User: The target is a Pedobacter protein annotated as Bacteriocin-protection, YdeI or OmpD-Associated.

Target sequence: MSALLLDKILMLEKFPGKGGWTFVRLPEIKTPSGKPLGWDKVRALFDDFEVSEMGLLSLGNGQRFLPVKSQIRKSIGKQAGDQIRLQLFARIKELDVRAEFLLCLEDDPEALTHFQSWKAQEREKYISWIEQAQNTEQQVERMAQAVDRIAAGLFFTS

Starting minibinder: MPTREELMEEIRRQMREARSEEGRRAFRRLFEELESGGPDIQAIYFALLRLMVRLRTEERRERR

Expert: All structures and binding effects here are computed rather than measured, so they may be mistaken.

User: Is it true that G38A/V53A/R64H would leave binding unaffected?

Expert: No, predicted binding drops sharply, and the binder can no longer be placed reliably. Its Val53 originally nestles among the target's Cys104, Val140, Met143 and Ala144, a nonpolar patch that alanine would probably underfill. Its Arg64 also forms a salt bridge to target Asp148, while its Gly38 has no lasting contact. The blame cannot be assigned to one replacement.

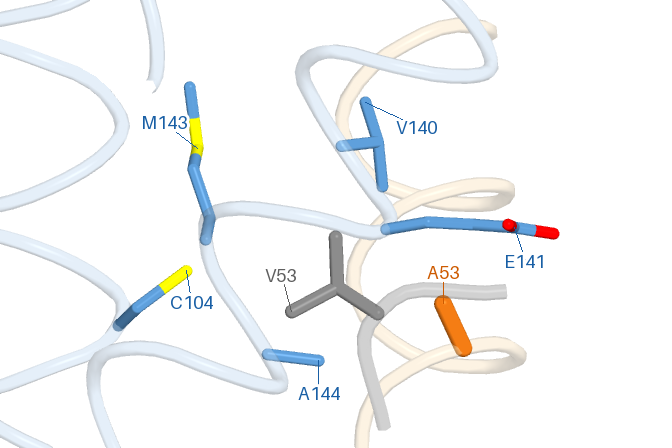
V53A near target Cys104, Val140, Met143 and Ala144, with the old side chain gray, the new one orange and target residues blue. These views use one predicted model apiece and draw its polar contacts as dashes; some don't hold up in repeat predictions, and the text doesn't count them.

User: Is the binder improved by R56Y/R64Q?

Expert: It appears not; predicted binding is far worse, with no dependable pose. Binder Arg56 pairs with the target's Glu137 and Glu141, and binder Arg64 with its Asp148. Both replacements remove positive charge facing an acidic surface, a plausible cause.

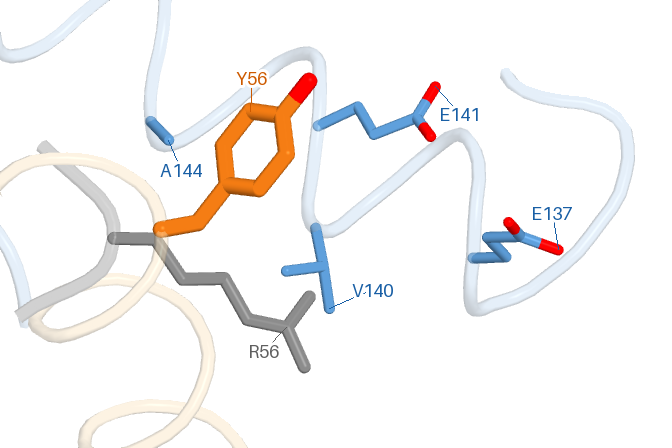
R56Y beside target Glu137, Val140, Glu141 and Ala144.

User: Does T3I/V53D/R64I reduce the binder's affinity?

Expert: Yes, predicted affinity falls steeply, and the pose is uncertain. Aspartate at binder position 53 would push a charge into the nonpolar patch, which is usually costly. Isoleucine also cannot keep Arg64's salt bridge to the target. Binder Thr3 has no regular contact to lose.

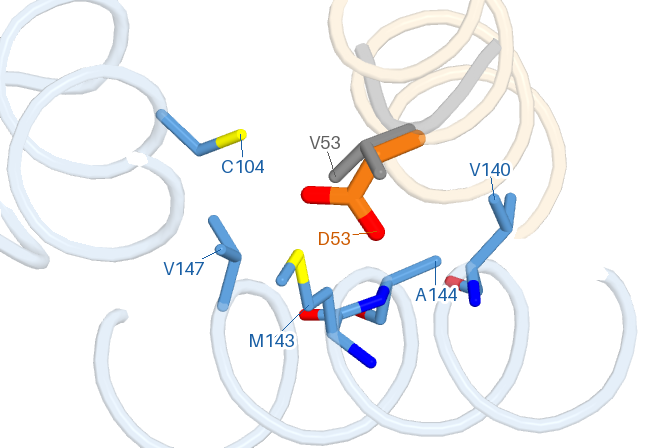
V53D overlaid on the earlier pose, among target Cys104, Val140, Met143 and Ala144.

User: Does M1Y/L49F/R54Q make a better or a worse binder?

Expert: A much worse one in the prediction, with no trustworthy placement. In the starting binder, Met1 rests on target Ile92, Leu49 lies against target Leu95 and Thr136, and Arg54 grazes target Asp107. The larger rings might crowd the interface, but no replacement can be singled out.

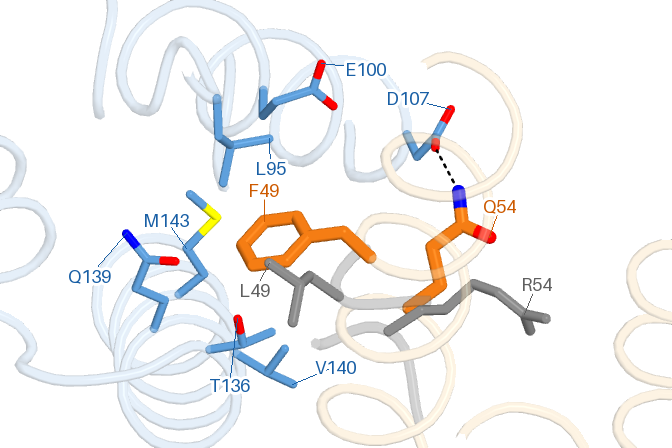
L49F/R54Q with target Leu95, Glu100, Asp107 and Thr136.

User: How would P2M change engagement with the target?

Expert: Predicted engagement is essentially unchanged, so the start remains the running best. Binder Pro2 has no stable contact, and methionine only skims the target's Gly38 and Trp39. Binder Leu49 loses touch with target Leu95, at no evident net cost.

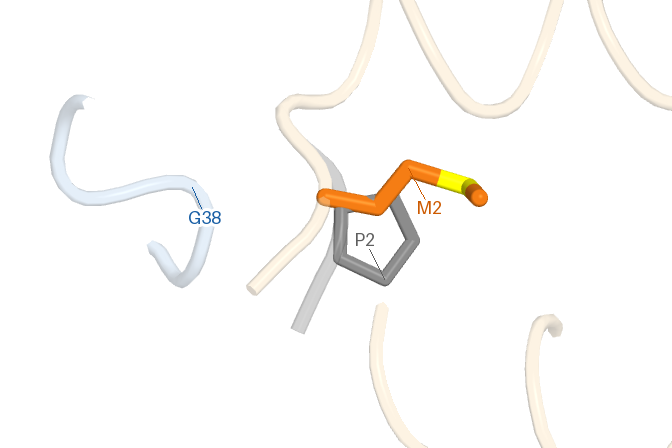
P2M near target Gly38, with the old binder overlaid on the new pose.

User: Is it true that Y45H/F46G would leave binding unaffected?

Expert: No, binding is predicted to rise, and this design becomes the running best. Binder Tyr45 gives up a hydrogen bond to target Thr136. The histidine instead leans on target Leu95, taking over from Phe46, whose glycine replacement hardly reaches it.

Elsewhere, binder Leu49 trades target Thr136 for Glu100 and Met143, binder Arg56 gains target Ala144, and binder Thr57 loses its hold on target Ala144 and Val147. Less bulk may let the binder's third helix settle better, though neither replacement is tested alone.

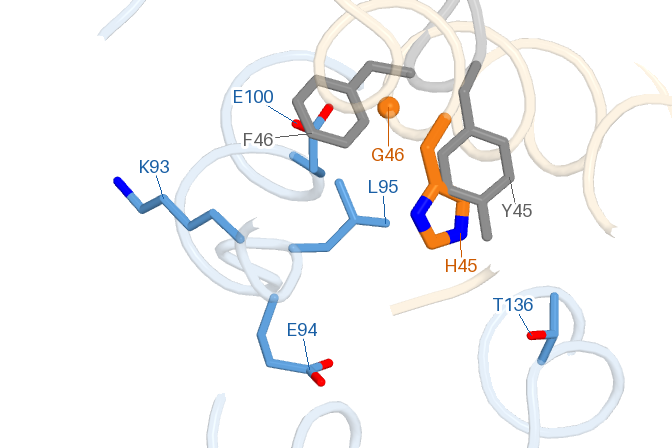
Y45H/F46G with target Leu95, Glu100 and Thr136.

User: Is the running best improved by R13M/G46R/R60N?

Expert: It appears not; modelled binding worsens greatly. Binder Arg60 has salt bridges to target Glu141 and Asp148 and lies across target Ala144 and Gln145, whereas asparagine only brushes that surface. The binder's new Arg46 presses on target Glu100, and its Met13 makes only a faint contact. The pose moves, and binder Arg50 loses its salt bridge to Glu100. Renewed bulk at position 46 may contribute.

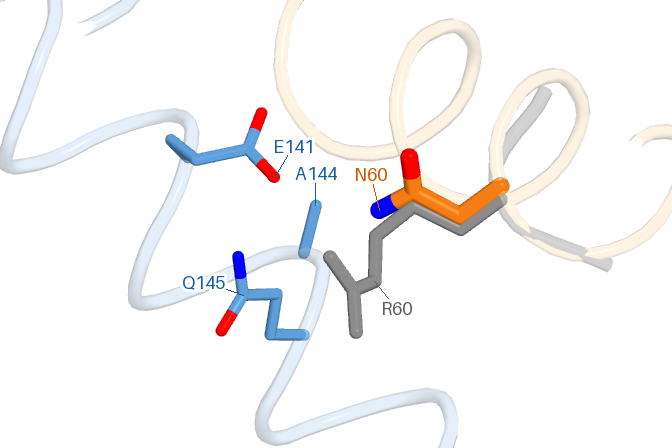
R60N near target Glu141, Ala144 and Gln145, with the old binder overlaid on the new pose.

User: Does G37R/Q42D reduce affinity?

Expert: Yes, by a large margin in the prediction. Binder Asp42 keeps the glutamine's contact with target Lys93 and even adds a salt bridge to it, while binder Arg37 loses the glycine's light touch on target Pro32. These contacts do not explain the drop. The binder's loop may need glycine's flexibility.

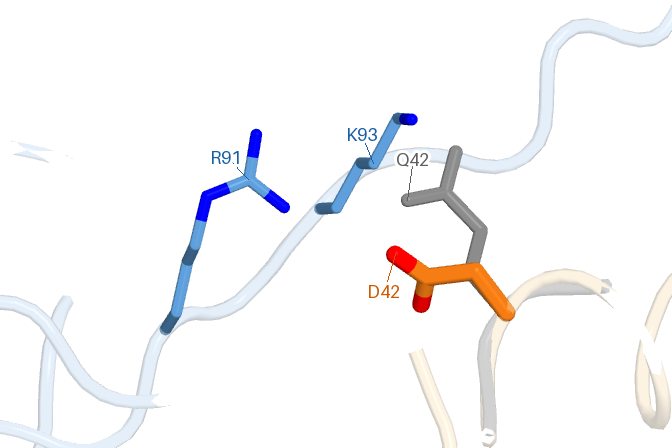
Q42D near target Arg91 and Lys93, with the old binder overlaid on the new pose.

User: Does R61W make a better or a worse binder?

Expert: A worse one, as modelled. Binder Arg61 bridges the target's Asp108 and Asp148, while tryptophan finds no lasting partner. Binder Arg64 also loses its bridge to Asp148, and binder Leu49 its contact with target Glu100. Smaller gains, including packing by binder Thr57, do not compensate. This acidic spot seems to need a positive side chain.

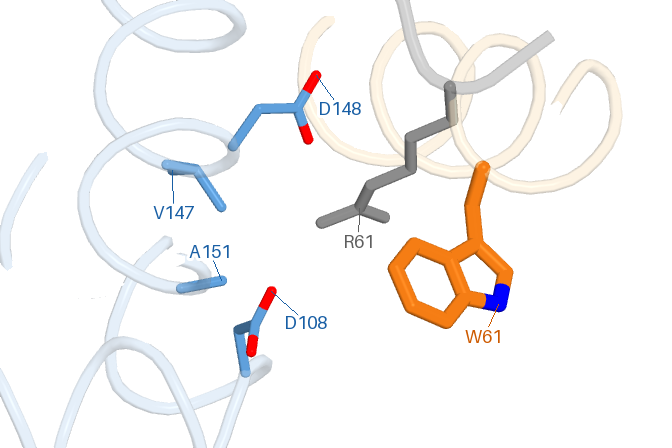
R61W beside target Asp108, Val147, Asp148 and Ala151.

User: How would R60L change engagement?

Expert: It strengthens predicted engagement, giving a new running best. The binder gives up salt bridges to target Glu141 and Asp148, but leucine still covers target Ala144 and Gln145, and binder Thr57 regains target Val147. Nonpolar coverage seems to matter more here than charge, perhaps because other binder arginines already serve those acids. That also fits the earlier asparagine, which covers little.

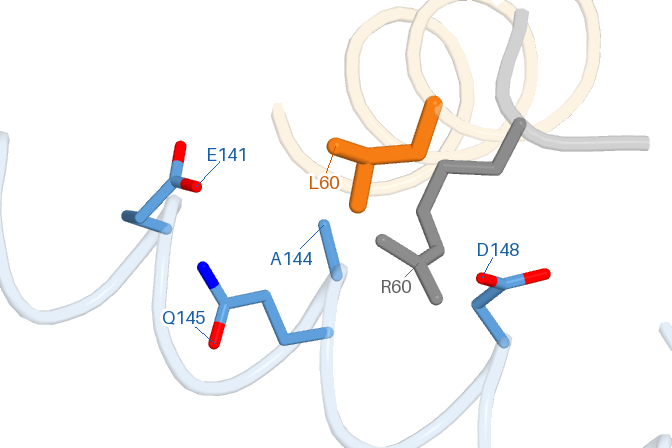
R60L with target Glu141, Ala144, Gln145 and Asp148.

User: Is it true that P39A/I41L/L49F would leave binding unaffected?

Expert: Yes, predicted binding is about the same, and the running best stands. Binder Phe49 keeps the leucine's contacts with target Leu95, Glu100 and Met143 and adds Thr136, Gln139 and Val140. Binder Ala39 and Leu41 stay off the target, and binder Met1 lets go of target Ile92. Phenylalanine is tolerated in this setting, but its wider reach brings no net benefit.

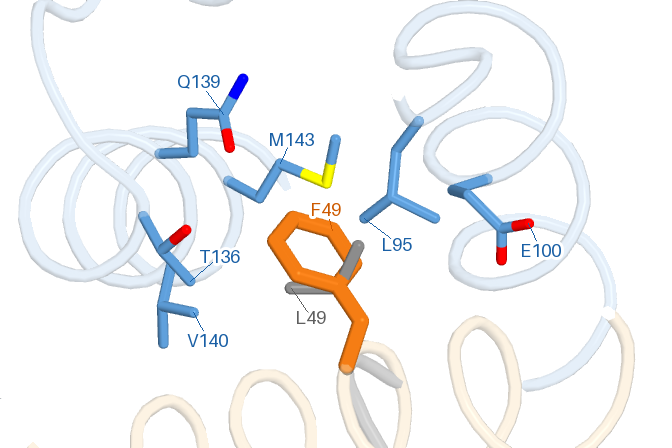
L49F among target Leu95, Glu100, Thr136, Gln139, Val140 and Met143, with the old binder overlaid on the new pose.

User: Is the binder improved by P39K/I41V/Q42N?

Expert: It appears so; predicted binding improves, and all three replacements carry forward in the running best. Binder Lys39 and Val41 have no persistent target contact. Binder Asn42 grazes target Ile92 and Leu95, as the glutamine does by this stage, and also Lys93. So small a difference does not explain the gain, which might come from how the loop leads into the third helix.

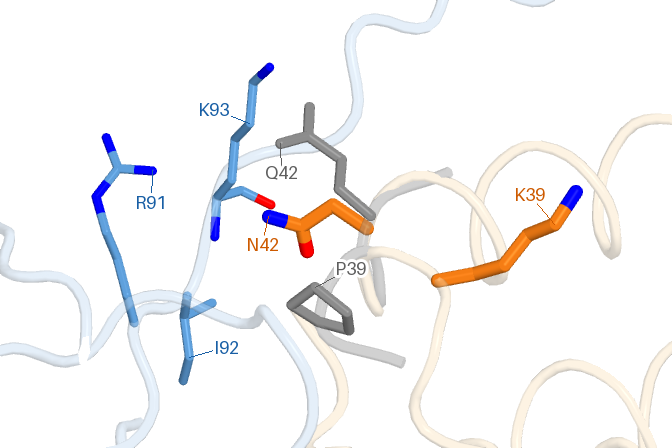
P39K/Q42N near target Arg91, Ile92 and Lys93, with the old binder overlaid on the new pose.

User: Does G38L/M52T/R61Q reduce affinity?

Expert: Yes, it lowers predicted affinity. Binder Gln61 only just reaches target Asp108 and Asp148, losing the arginine's salt bridges, although binder Leu60 gains contact with Asp148. Binder Thr52 still meets target Val140, as methionine does, and binder Leu38 stays clear of the target. Given the R61W result, the lost charge is the likeliest cause.

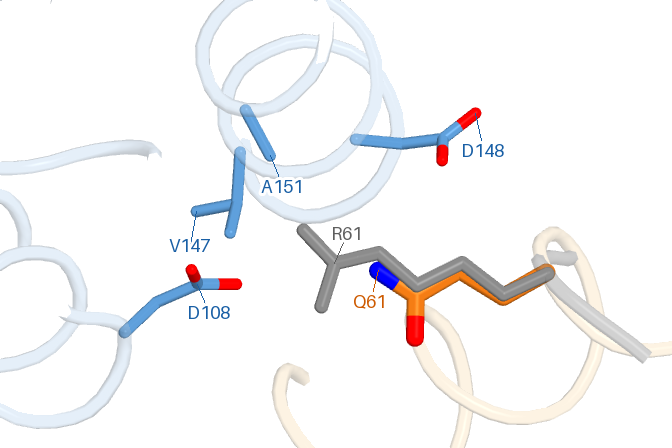
R61Q beside target Asp108, Val147, Asp148 and Ala151.

User: Does E5F/R50E/R56L make a better or a worse binder?

Expert: A far worse one by prediction, with no reliable pose. Binder Arg50 pairs with target Glu100 and lies along target Leu103 and Cys104, so glutamate there would probably turn attraction into repulsion. Leucine at binder position 56 cannot keep the salt bridge to target Glu141. Binder Glu5 lies outside the interface.

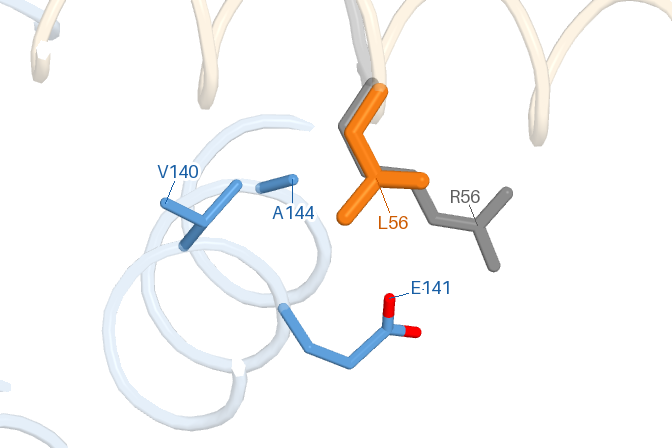
R56L overlaid on the earlier pose, near target Val140, Glu141 and Ala144.

User: How would S20T/E62A change engagement?

Expert: It leaves predicted engagement much as it is, and neither replacement is kept. Neither binder position holds a contact with the target before or after, which fits the lack of effect.

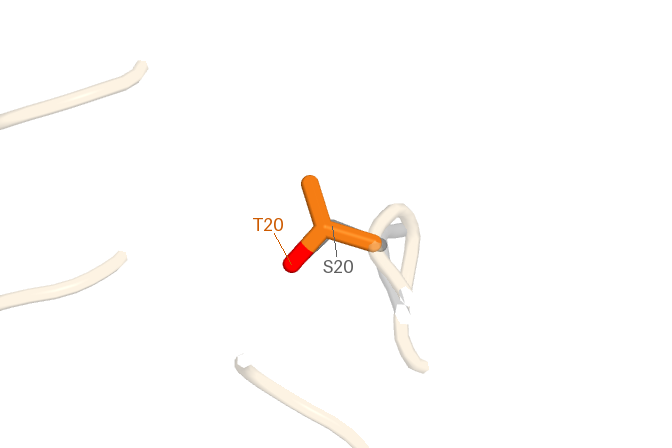
S20T, with no target residue close enough to draw.

User: Is it true that Q14N/G37P would leave binding unaffected?

Expert: No, binding is expected to drop. Neither position, in the binder's first helix and a loop respectively, engages the target before or after, so contacts offer no explanation. Proline restricts the backbone where glycine frees it, and the earlier design replacing binder Gly37 also fares poorly, so loop shape may matter.

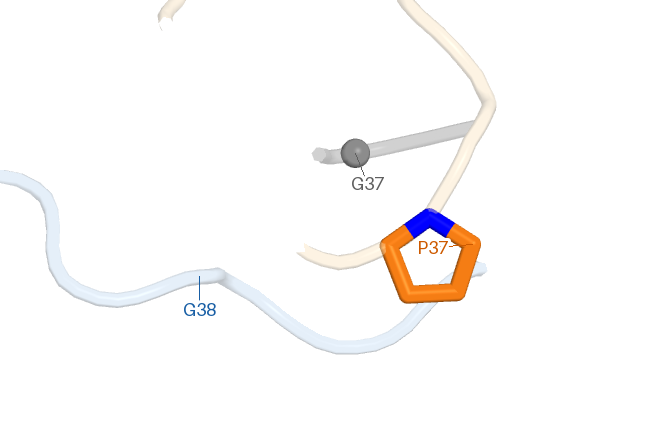
Binder replacement G37P near the target's Gly38.

User: Is the binder improved by L49Y?

Expert: It appears not; predicted binding worsens. Binder Tyr49 keeps target Leu95, reaches Gln139 and Val140, and hydrogen-bonds to Thr136, but loses the leucine's contacts with Glu100 and Met143. Phenylalanine retains those in the design that holds level, so the hydroxyl may draw the ring away from a better seat.

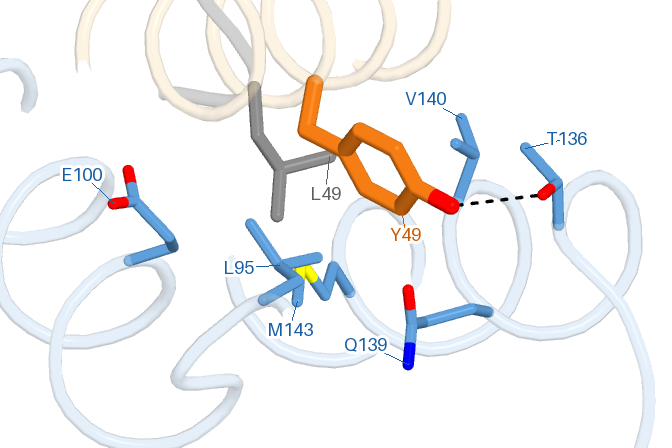
L49Y among target Leu95, Glu100, Thr136, Gln139, Val140 and Met143.

User: Which design is best overall, and what does this target want?

Expert: The best carries P39K/I41V/Q42N/Y45H/F46G/R60L. It is predicted to bind far better than the start, with a confidently modelled interface.

Final sequence: MPTREELMEEIRRQMREARSEEGRRAFRRLFEELESGGKDVNAIHGALLRLMVRLRTEELRERR

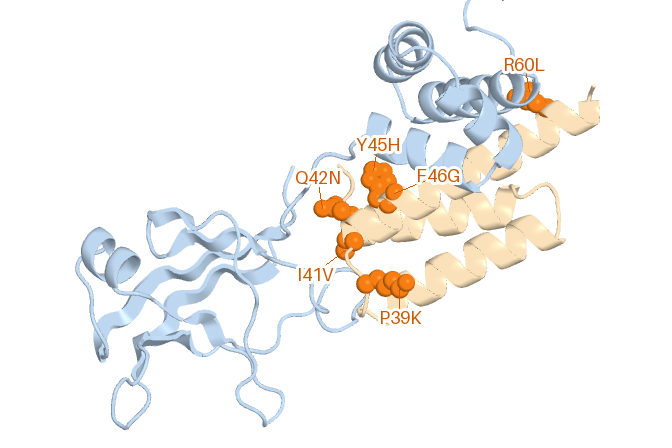
The final complex, with the target pale blue, the binder pale orange and side chains that differ from the start as orange spheres.

The predictions favor a binder whose third helix sets nonpolar side chains against the target and flanks them with arginines. Binder Leu49, Met52 and Val53 cover the target's Leu95, Cys104, Val140 and Met143, and binder Leu60 suits target Ala144 and Gln145 better than arginine does. Binder His45 and Met1 also rest on target Leu95, with histidine at 45 and glycine at 46 favored together over the original aromatic pair.

Positive charge is favored at binder position 50 for target Glu100, 56 for Glu141, 61 for Asp108 and Asp148, and 64 for Asp148. Of these, only Arg61 is tested alone.

The predictions argue against removing those arginines or putting tyrosine at binder position 49. More tentatively, since other replacements accompany them, they disfavor shrinking or charging binder Val53, aspartate at 42, arginine at 46, and replacing the loop's Gly37 or Gly38. An added hydrogen bond or salt bridge is not enough in itself to improve predicted binding.